Target, a DUF1798 family protein from Bacillaceae: MDKSFILEQTKKLIEYNHRADEIFEQVKAEGKERDFYSEVKPFADDVHLLAREWAEAVKSWMKVESLSYLYPLQVDQAADNISNVAIQAFYPKTSLSRFKSHVQSVEFTLQNILREAERKLK

Starting binder, a nanobody numbered sequentially along its chain: QVQLVETGGGLVQPGGSLRLSCTASGFKSRILYTTWYRQAPGKQRELVAVIFLNIDITNYTDSVRGRFTISRDNTKNMVYLQMNSLKPEDTAVYYCNVFGSDSWGQGTQVTVSS

Predicted structure:
Amino acid sequence: MDKSFILEQTKKLIEYNHRADEIFEQVKAEGKERDFYSEVKPFADDVHLLAREWAEAVKSWMKVESLSYLYPLQVDQAADNISNVAIQAFYPKTSLSRFKSHVQSVEFTLQNILREAERKLK
Amino acid sequence: QVQLVETGGGLVQPGGSLRLSCTASGFKSRILYTTWYRQAPGKQRELVAVIFLNIDITNYTDSVRGRFTISRDNTKNMVYLQMNSLKPEDTAVYYCNVFGSDSWGQGTQVTVSS
Repeated sequence: MDKSFILEQTKKLIEYNHRADEIFEQVKAEGKERDFYSEVKPFADDVHLLAREWAEAVKSWMKVESLSYLYPLQVDQAADNISNVAIQAFYPKTSLSRFKSHVQSVEFTLQNILREAERKLK
Repeated sequence: QVQLVETGGGLVQPGGSLRLSCTASGFKSRILYTTWYRQAPGKQRELVAVIFLNIDITNYTDSVRGRFTISRDNTKNMVYLQMNSLKPEDTAVYYCNVFGSDSWGQGTQVTVSS
């Protein structure tokens, strides 16, 4: 299992999660939807592809190592949530409180996996 | 090997309605979204509508907003396009597509003519 790959992909997903949060702040302030082809689709597709590959890699890693406070269901939920967050960010009628809650939940899981990857590489 | 089947097209008078159906099969992962496109003779294929299947978000091109509704039948791999107040400008072959598919179905012809 390539733990360096998991480390890099987890960092990239954290960046995507932060970008989604930033996008939502702008979209909510402007009150206007963004163009699907030029803005939503490229970001949503990139996030979803990475999240899917990442989730499979982490679950394979969990089969051979015990990770503290982490279960495969949480990995799948984080991948689903970040994929949804990446879309919801572009739509001003998305609930602010639910969006922020999902961003925070994703952040928590990603940061835990990041810490475990950093520890186990050493 | 995603396979897409579009149905529900036909001939209708201006002001009429049609409901298109999209069935997708052969995919190996969760479908993030389904889109409807249309292509009129001599024109490029253009987006009509999109539905994001795991969240309550739909979007439309401006020319159909308020007249067309994209929806999903829960628990089925079916997505619908309800087309109301049809205009001659809506005449086209309609195609659906899904995330990750590079292939297209045969489409379904919609003709709006008196």

The site was mostly helical. On the target, Phe36, Tyr37 and Tyr91 offered aromatic surfaces from loops, while the helices supplied nonpolar Val40, Ala44, Leu49 and Ile87 among polar Lys41, Asp45, His48, Arg52, Asp80, Asn84 and Gln88. All structures and binding outcomes here were computed, and none was tested by experiment. Each mutant was compared with the template, the best design up to that point.

The first mutant combined R30E and F52L. Binder Arg30, in CDR1, had formed a salt bridge with target Asp80, and binder Phe52, in CDR2, had rested against target Phe36, Ile87 and Tyr91. The predicted effect on affinity was severely detrimental. No reliable pose emerged. Glutamate may have repelled Asp80, or leucine may have underfilled the aromatic patch.

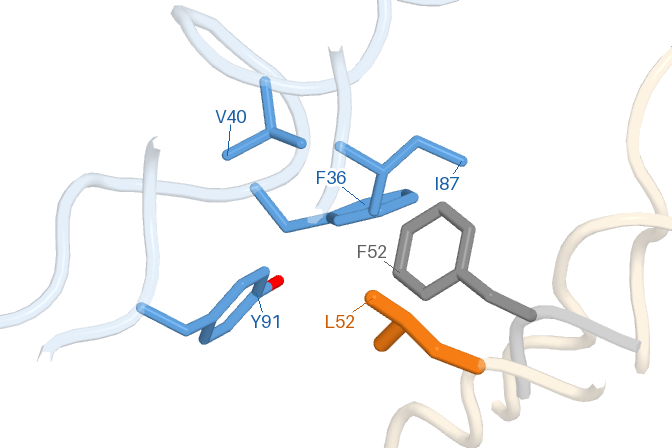
F52L near target Phe36, Val40, Ile87 and Tyr91, with the old side chain gray, the new one orange and the target's residues blue. Here and below, any dashes link polar atoms that lie close in one sampled model; only those that persist from model to model count as bonds in the text.

Y33R came with F52W. In CDR1, binder Tyr33 had lain against target Phe36 and hydrogen-bonded to Asp45, alongside the patch held by binder Phe52. With these in the binder, predicted affinity fell sharply. The complex could not be modelled with confidence. Arginine might have paired with Asp45 but lacked tyrosine's ring, and tryptophan may have been too bulky.

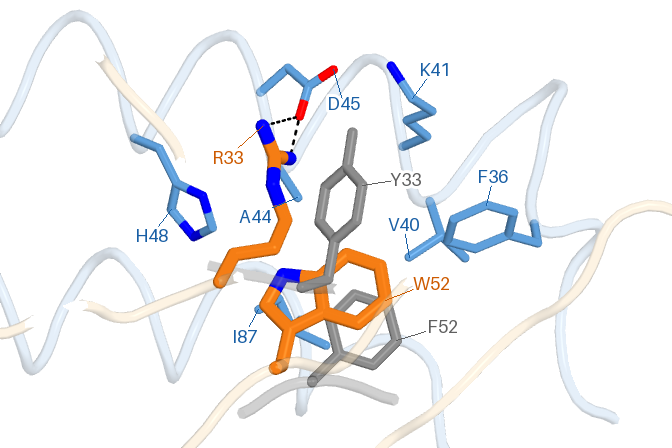
F52W and Y33R among target Phe36, Val40, Asp45 and Ile87.

T35D was paired with I55H. Binder Thr35 had touched target Phe36, and binder Ile55, in CDR2, had covered target Asn84, Ile87 and Gln88. In their presence, modelled binding appeared greatly diminished. The binder found no convincing placement. Burying a carboxylate against Phe36 was probably costly, and histidine may have fitted poorly against the helix.

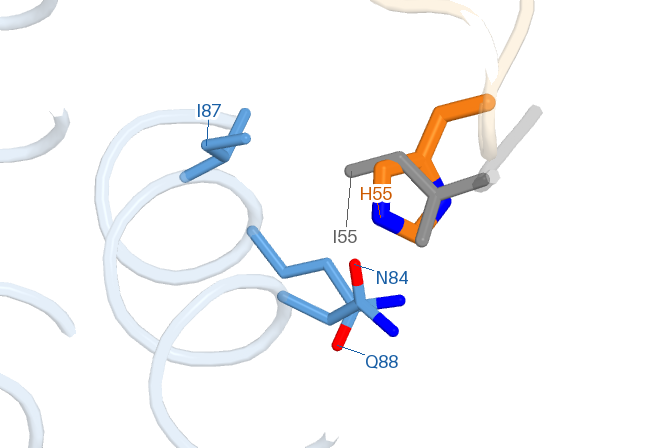
I55H beside target Asn84, Ile87 and Gln88.

F52K and F99Y changed two binder phenylalanines, one on the target's aromatic patch and the other, in CDR3, against target Asp45, His48 and Leu49. With both mutations, the complex was expected to form far less readily. The pose was too uncertain to read. A charge in a nonpolar patch seemed a likelier cause than an added hydroxyl, though neither was tested alone.

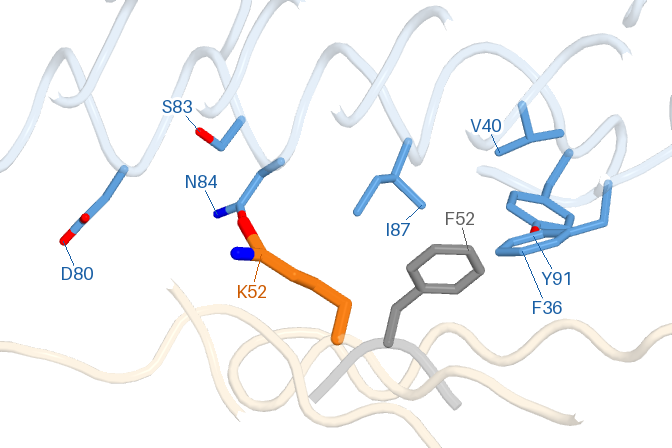
F52K near target Phe36, Val40, Ile87 and Tyr91.

T35I and F52Q altered two binder residues that shared target Phe36. The main finding was a much weaker predicted interaction. Again there was no trustworthy pose. Isoleucine added bulk beside Phe36, while glutamine's polar amide was probably a poor stand-in for a phenyl ring.

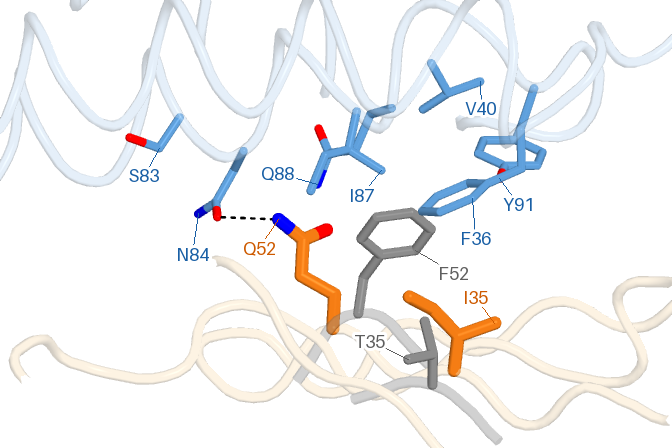
F52Q and T35I near target Phe36, Ile87 and Tyr91.

Y33N was combined with N54Y. Binder Tyr33 had spanned target Phe36 and Asp45, whereas binder Asn54, in CDR2, had only grazed target Asn84. The expected effect on affinity was strongly detrimental. The model settled on no clear arrangement. Asparagine was plausibly too short to do both of Tyr33's jobs, although the new tyrosine could have contributed.

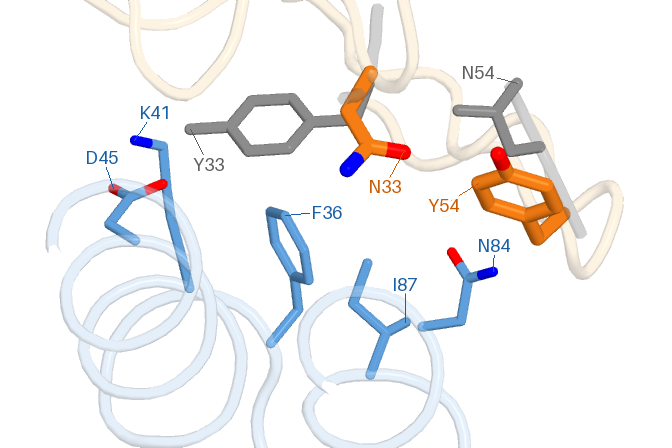
Y33N and N54Y with target Phe36, Asp45 and Asn84.

S29D came with F99W. Binder Ser29, in CDR1, had hydrogen-bonded to target Arg52, and binder Phe99 had leaned on target Asp45, His48 and Leu49. When these went into the binder, predicted affinity rose. Asp29 made a salt bridge with target Arg52, while Trp99 hydrogen-bonded to Asp45 and lay against His48 and Arg52. Binder Asn59 also gained a hydrogen bond to target Tyr91. The complementary charge and the indole's hydrogen-bond donor could each have helped. This mutant became the template.

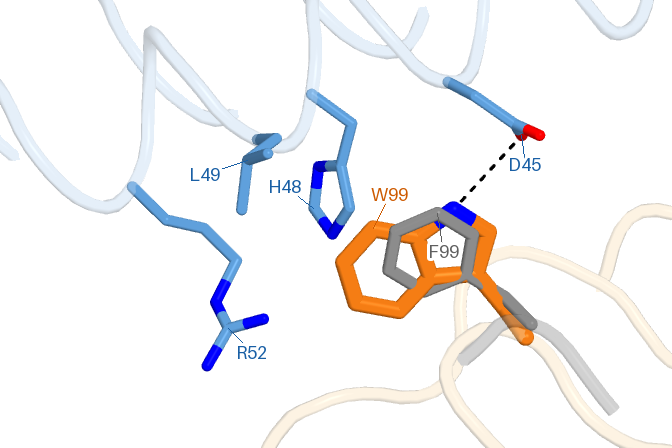
F99W beside target Asp45, His48, Leu49 and Arg52.

R30H and I55V followed. In the template, binder Arg30 had a salt bridge to target Asp80 and a hydrogen bond to Asn84, and binder Ile55 touched target Asn84, Ile87 and Gln88. In the presence of the pair, modelled binding appeared enhanced. His30 hydrogen-bonded to target His48 through the backbone, and both bonded to and rested on target Arg52. Binder Asp29 and Trp99 lost touch with that arginine, and Val55 kept Asn84 and Gln88. CDR1 may have sat better in this arrangement, and the Asp80 bridge was evidently dispensable. Both mutations were carried forward.

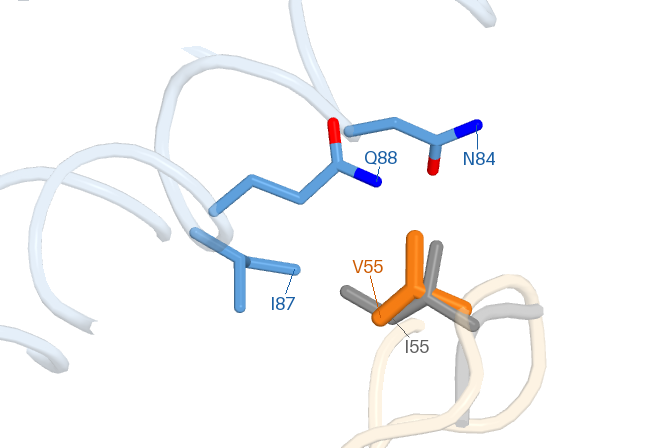
I55V against target Asn84, Ile87 and Gln88.

T35I was next paired with I57G. Binder Thr35 had met target Phe36, and binder Ile57, in CDR2, had lain across target Gln88 and Tyr91. With this pair, the complex was predicted to form less readily. Ile35 still touched Phe36, but Gly57 made no lasting contact. New contacts elsewhere, including a hydrogen bond from binder Tyr33 to target Lys41, did not compensate. Uncovering Tyr91 was a plausible cost, though Ile35 may have shared the blame.

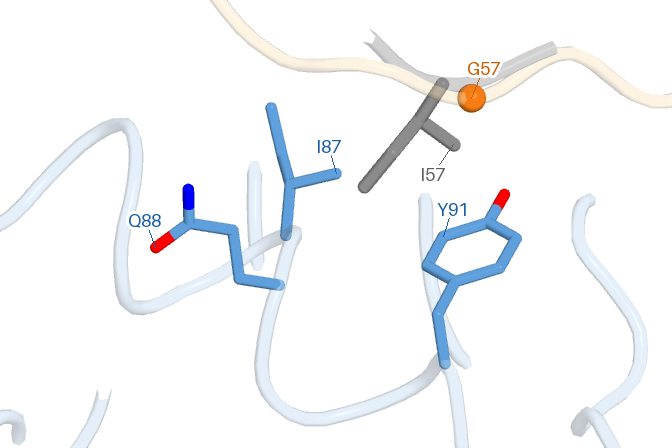
I57G near target Ile87, Gln88 and Tyr91.

Y33N returned with V55F. Binder Tyr33 had contacted target Phe36, Lys41 and Asp45, and binder Val55 had sat on target Asn84 and Gln88. The point to note was that the pair greatly weakened the predicted interaction. No dependable pose remained. Losing the tyrosine fitted the earlier results, and phenylalanine, like histidine, may have been too large at position 55.

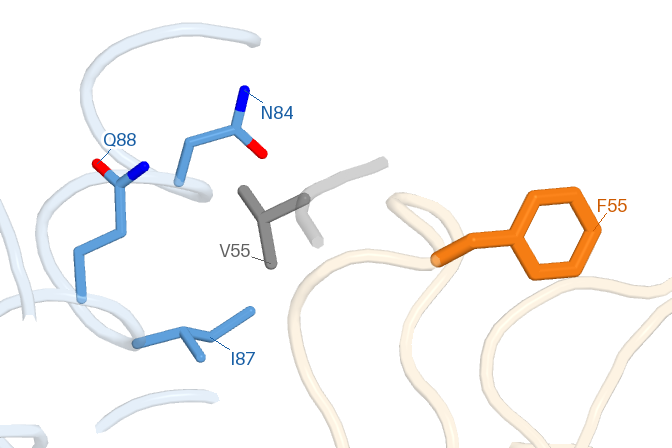
V55F, laid onto the template's pose, beside target Asn84, Ile87 and Gln88.

L32G was combined with F52I. Binder Leu32, in CDR1, had nestled among target Ala44, His48 and Ile87, and binder Phe52 had reached target Phe36, Val40, Ile87 and Tyr91. The computed effect on affinity was heavily detrimental. The pose shifted, leaving Gly32 with a backbone hydrogen bond to target Asn84 and Ile52 with only Ile87 and Tyr91. Binder His30 abandoned target His48 and Arg52 for Asp80, which binder Lys28 also engaged. Shrinking two nonpolar anchors probably let the binder slide.

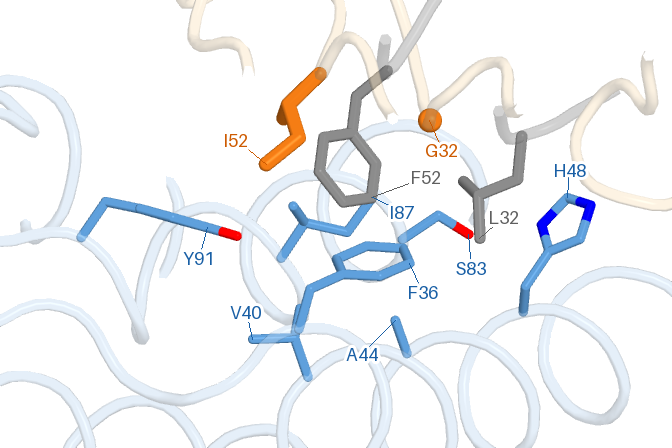
F52I and L32G among target Phe36, Ala44, His48, Ile87 and Tyr91.

T35I was then tried with V55D. Binder Thr35 had adjoined target Phe36, and binder Val55 had touched target Asn84 and Gln88. With these in place, predicted affinity dropped steeply. Asp55 hydrogen-bonded to Gln88, and binder Asn54 to Asn84. Ile35 kept Phe36, but binder Tyr33 lost it while bonding to target Lys41. The new polar contacts may not have repaid the cost of partly burying a charge, and isoleucine may have crowded the tyrosine.

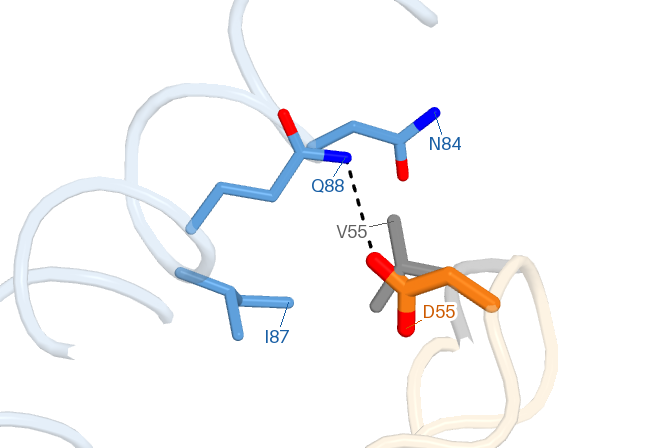
V55D beside target Asn84, Ile87 and Gln88.

Y33E came with I57M. Binder Tyr33 had engaged target Phe36, Lys41 and Asp45, and binder Ile57 target Gln88 and Tyr91. In their presence, modelled binding appeared much diminished. The binder could not be placed reliably. Glutamate removed the ring and would have brought like charge toward Asp45, which seemed more disruptive than the conservative methionine.

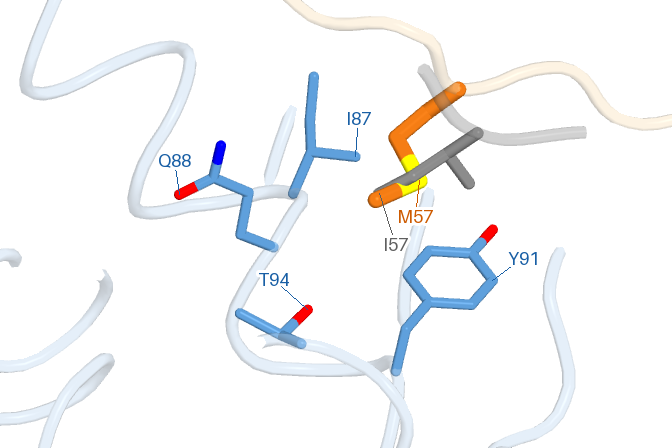
I57M near target Ile87, Gln88 and Tyr91.

K28I and I31P changed binder Lys28 and Ile31, two CDR1 residues with no persistent target contact. With both mutations, the complex was expected to form more readily. Neither new residue made a stable contact, so the contacts did not explain the gain. Proline may have stiffened the loop presenting His30, Leu32 and Tyr33, but that remained a guess. This mutant became the template.

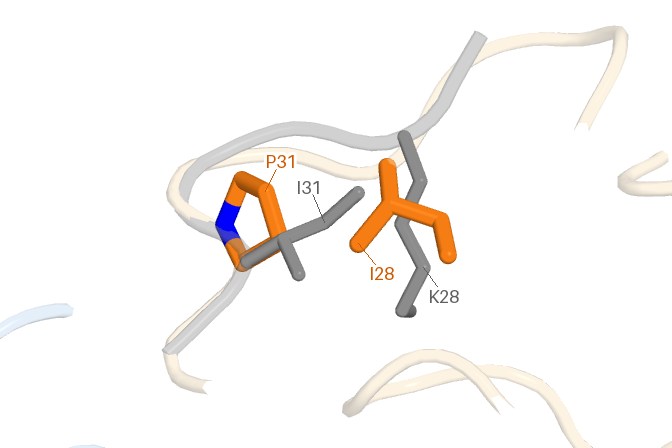
K28I and I31P, with no target residue close enough to be drawn.

V50F was paired with N54Y. In CDR2, binder Val50 had touched target Phe36, and binder Asn54 had skimmed target Asn84. The upshot was a far weaker predicted interaction. Phe50 and Tyr54 kept those same partners. Binder Asp29 regained its salt bridge to target Arg52, but binder Asn59 lost its hydrogen bond to target Tyr91. An extra ring may have crowded the surroundings of Phe36, although the contacts only partly explained so large a drop.

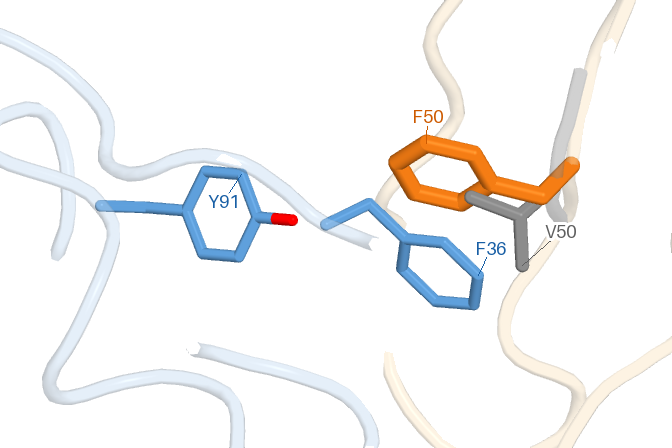
V50F near target Phe36 and Tyr91.

N54W came with W99H. Binder Asn54 had lain at the fringe of target Asn84, and binder Trp99 had hydrogen-bonded to target Asp45 while covering His48 and Leu49. Essentially no effect on affinity was expected. Trp54 stayed peripheral, and His99 kept the Asp45 bond and the His48 contact but not Leu49. Binder Asp29 bridged to target Arg52 as binder His30 lost its hydrogen bond there. Either ring's NH apparently satisfied Asp45, though opposing effects could have cancelled. The template was kept.

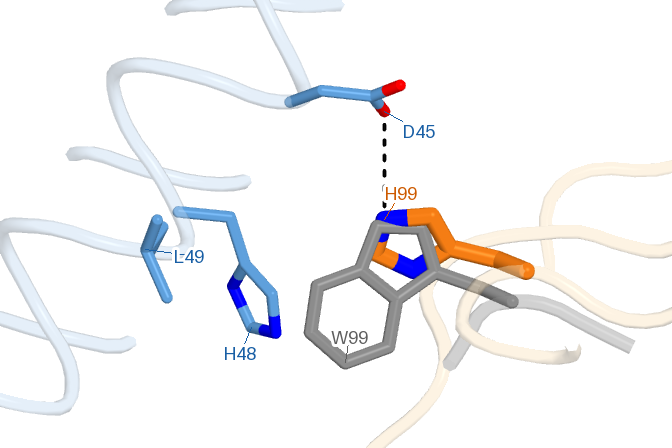
W99H beside target Asp45, His48 and Leu49.

The best design carried K28I, S29D, R30H, I31P, I55V and F99W. Its interface was modelled with confidence, and it was predicted to bind far better than the starting nanobody.

Final binder: QVQLVETGGGLVQPGGSLRLSCTASGFIDHPLYTTWYRQAPGKQRELVAVIFLNVDITNYTDSVRGRFTISRDNTKNMVYLQMNSLKPEDTAVYYCNVWGSDSWGQGTQVTVSS

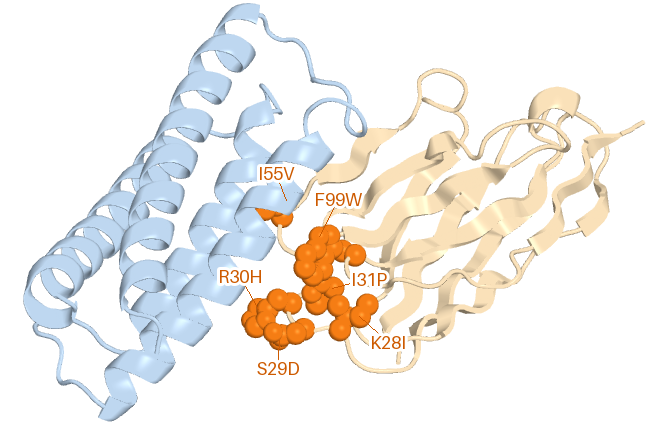
The final complex, with the target pale blue, the binder pale orange and the side chains that differ from the start as orange spheres.

Since mutations always came in pairs, the preferences at single positions remained inferences. The predictions favored a nonpolar core of binder Phe52 on target Phe36, Ile87 and Tyr91, binder Leu32 on target Ala44, His48 and Ile87, and binder Tyr33 joining target Phe36 to Asp45. Every mutant that replaced one of these fared far worse. Around them, the models preferred compact Thr35 and Val50 against target Phe36, a small aliphatic residue at binder position 55, and Ile57 over target Gln88 and Tyr91.

At the polar rim, the predictions favored a ring with an NH donor at binder position 99 for target Asp45, and binder His30 against target His48 and Arg52. Binder Asn59 hydrogen-bonded to target Tyr91, and framework Arg65 paired with target Glu33. The models argued against charges in the core, extra bulk at binder positions 35, 50 and 55, and glycine in place of a packing side chain, even where new hydrogen bonds appeared.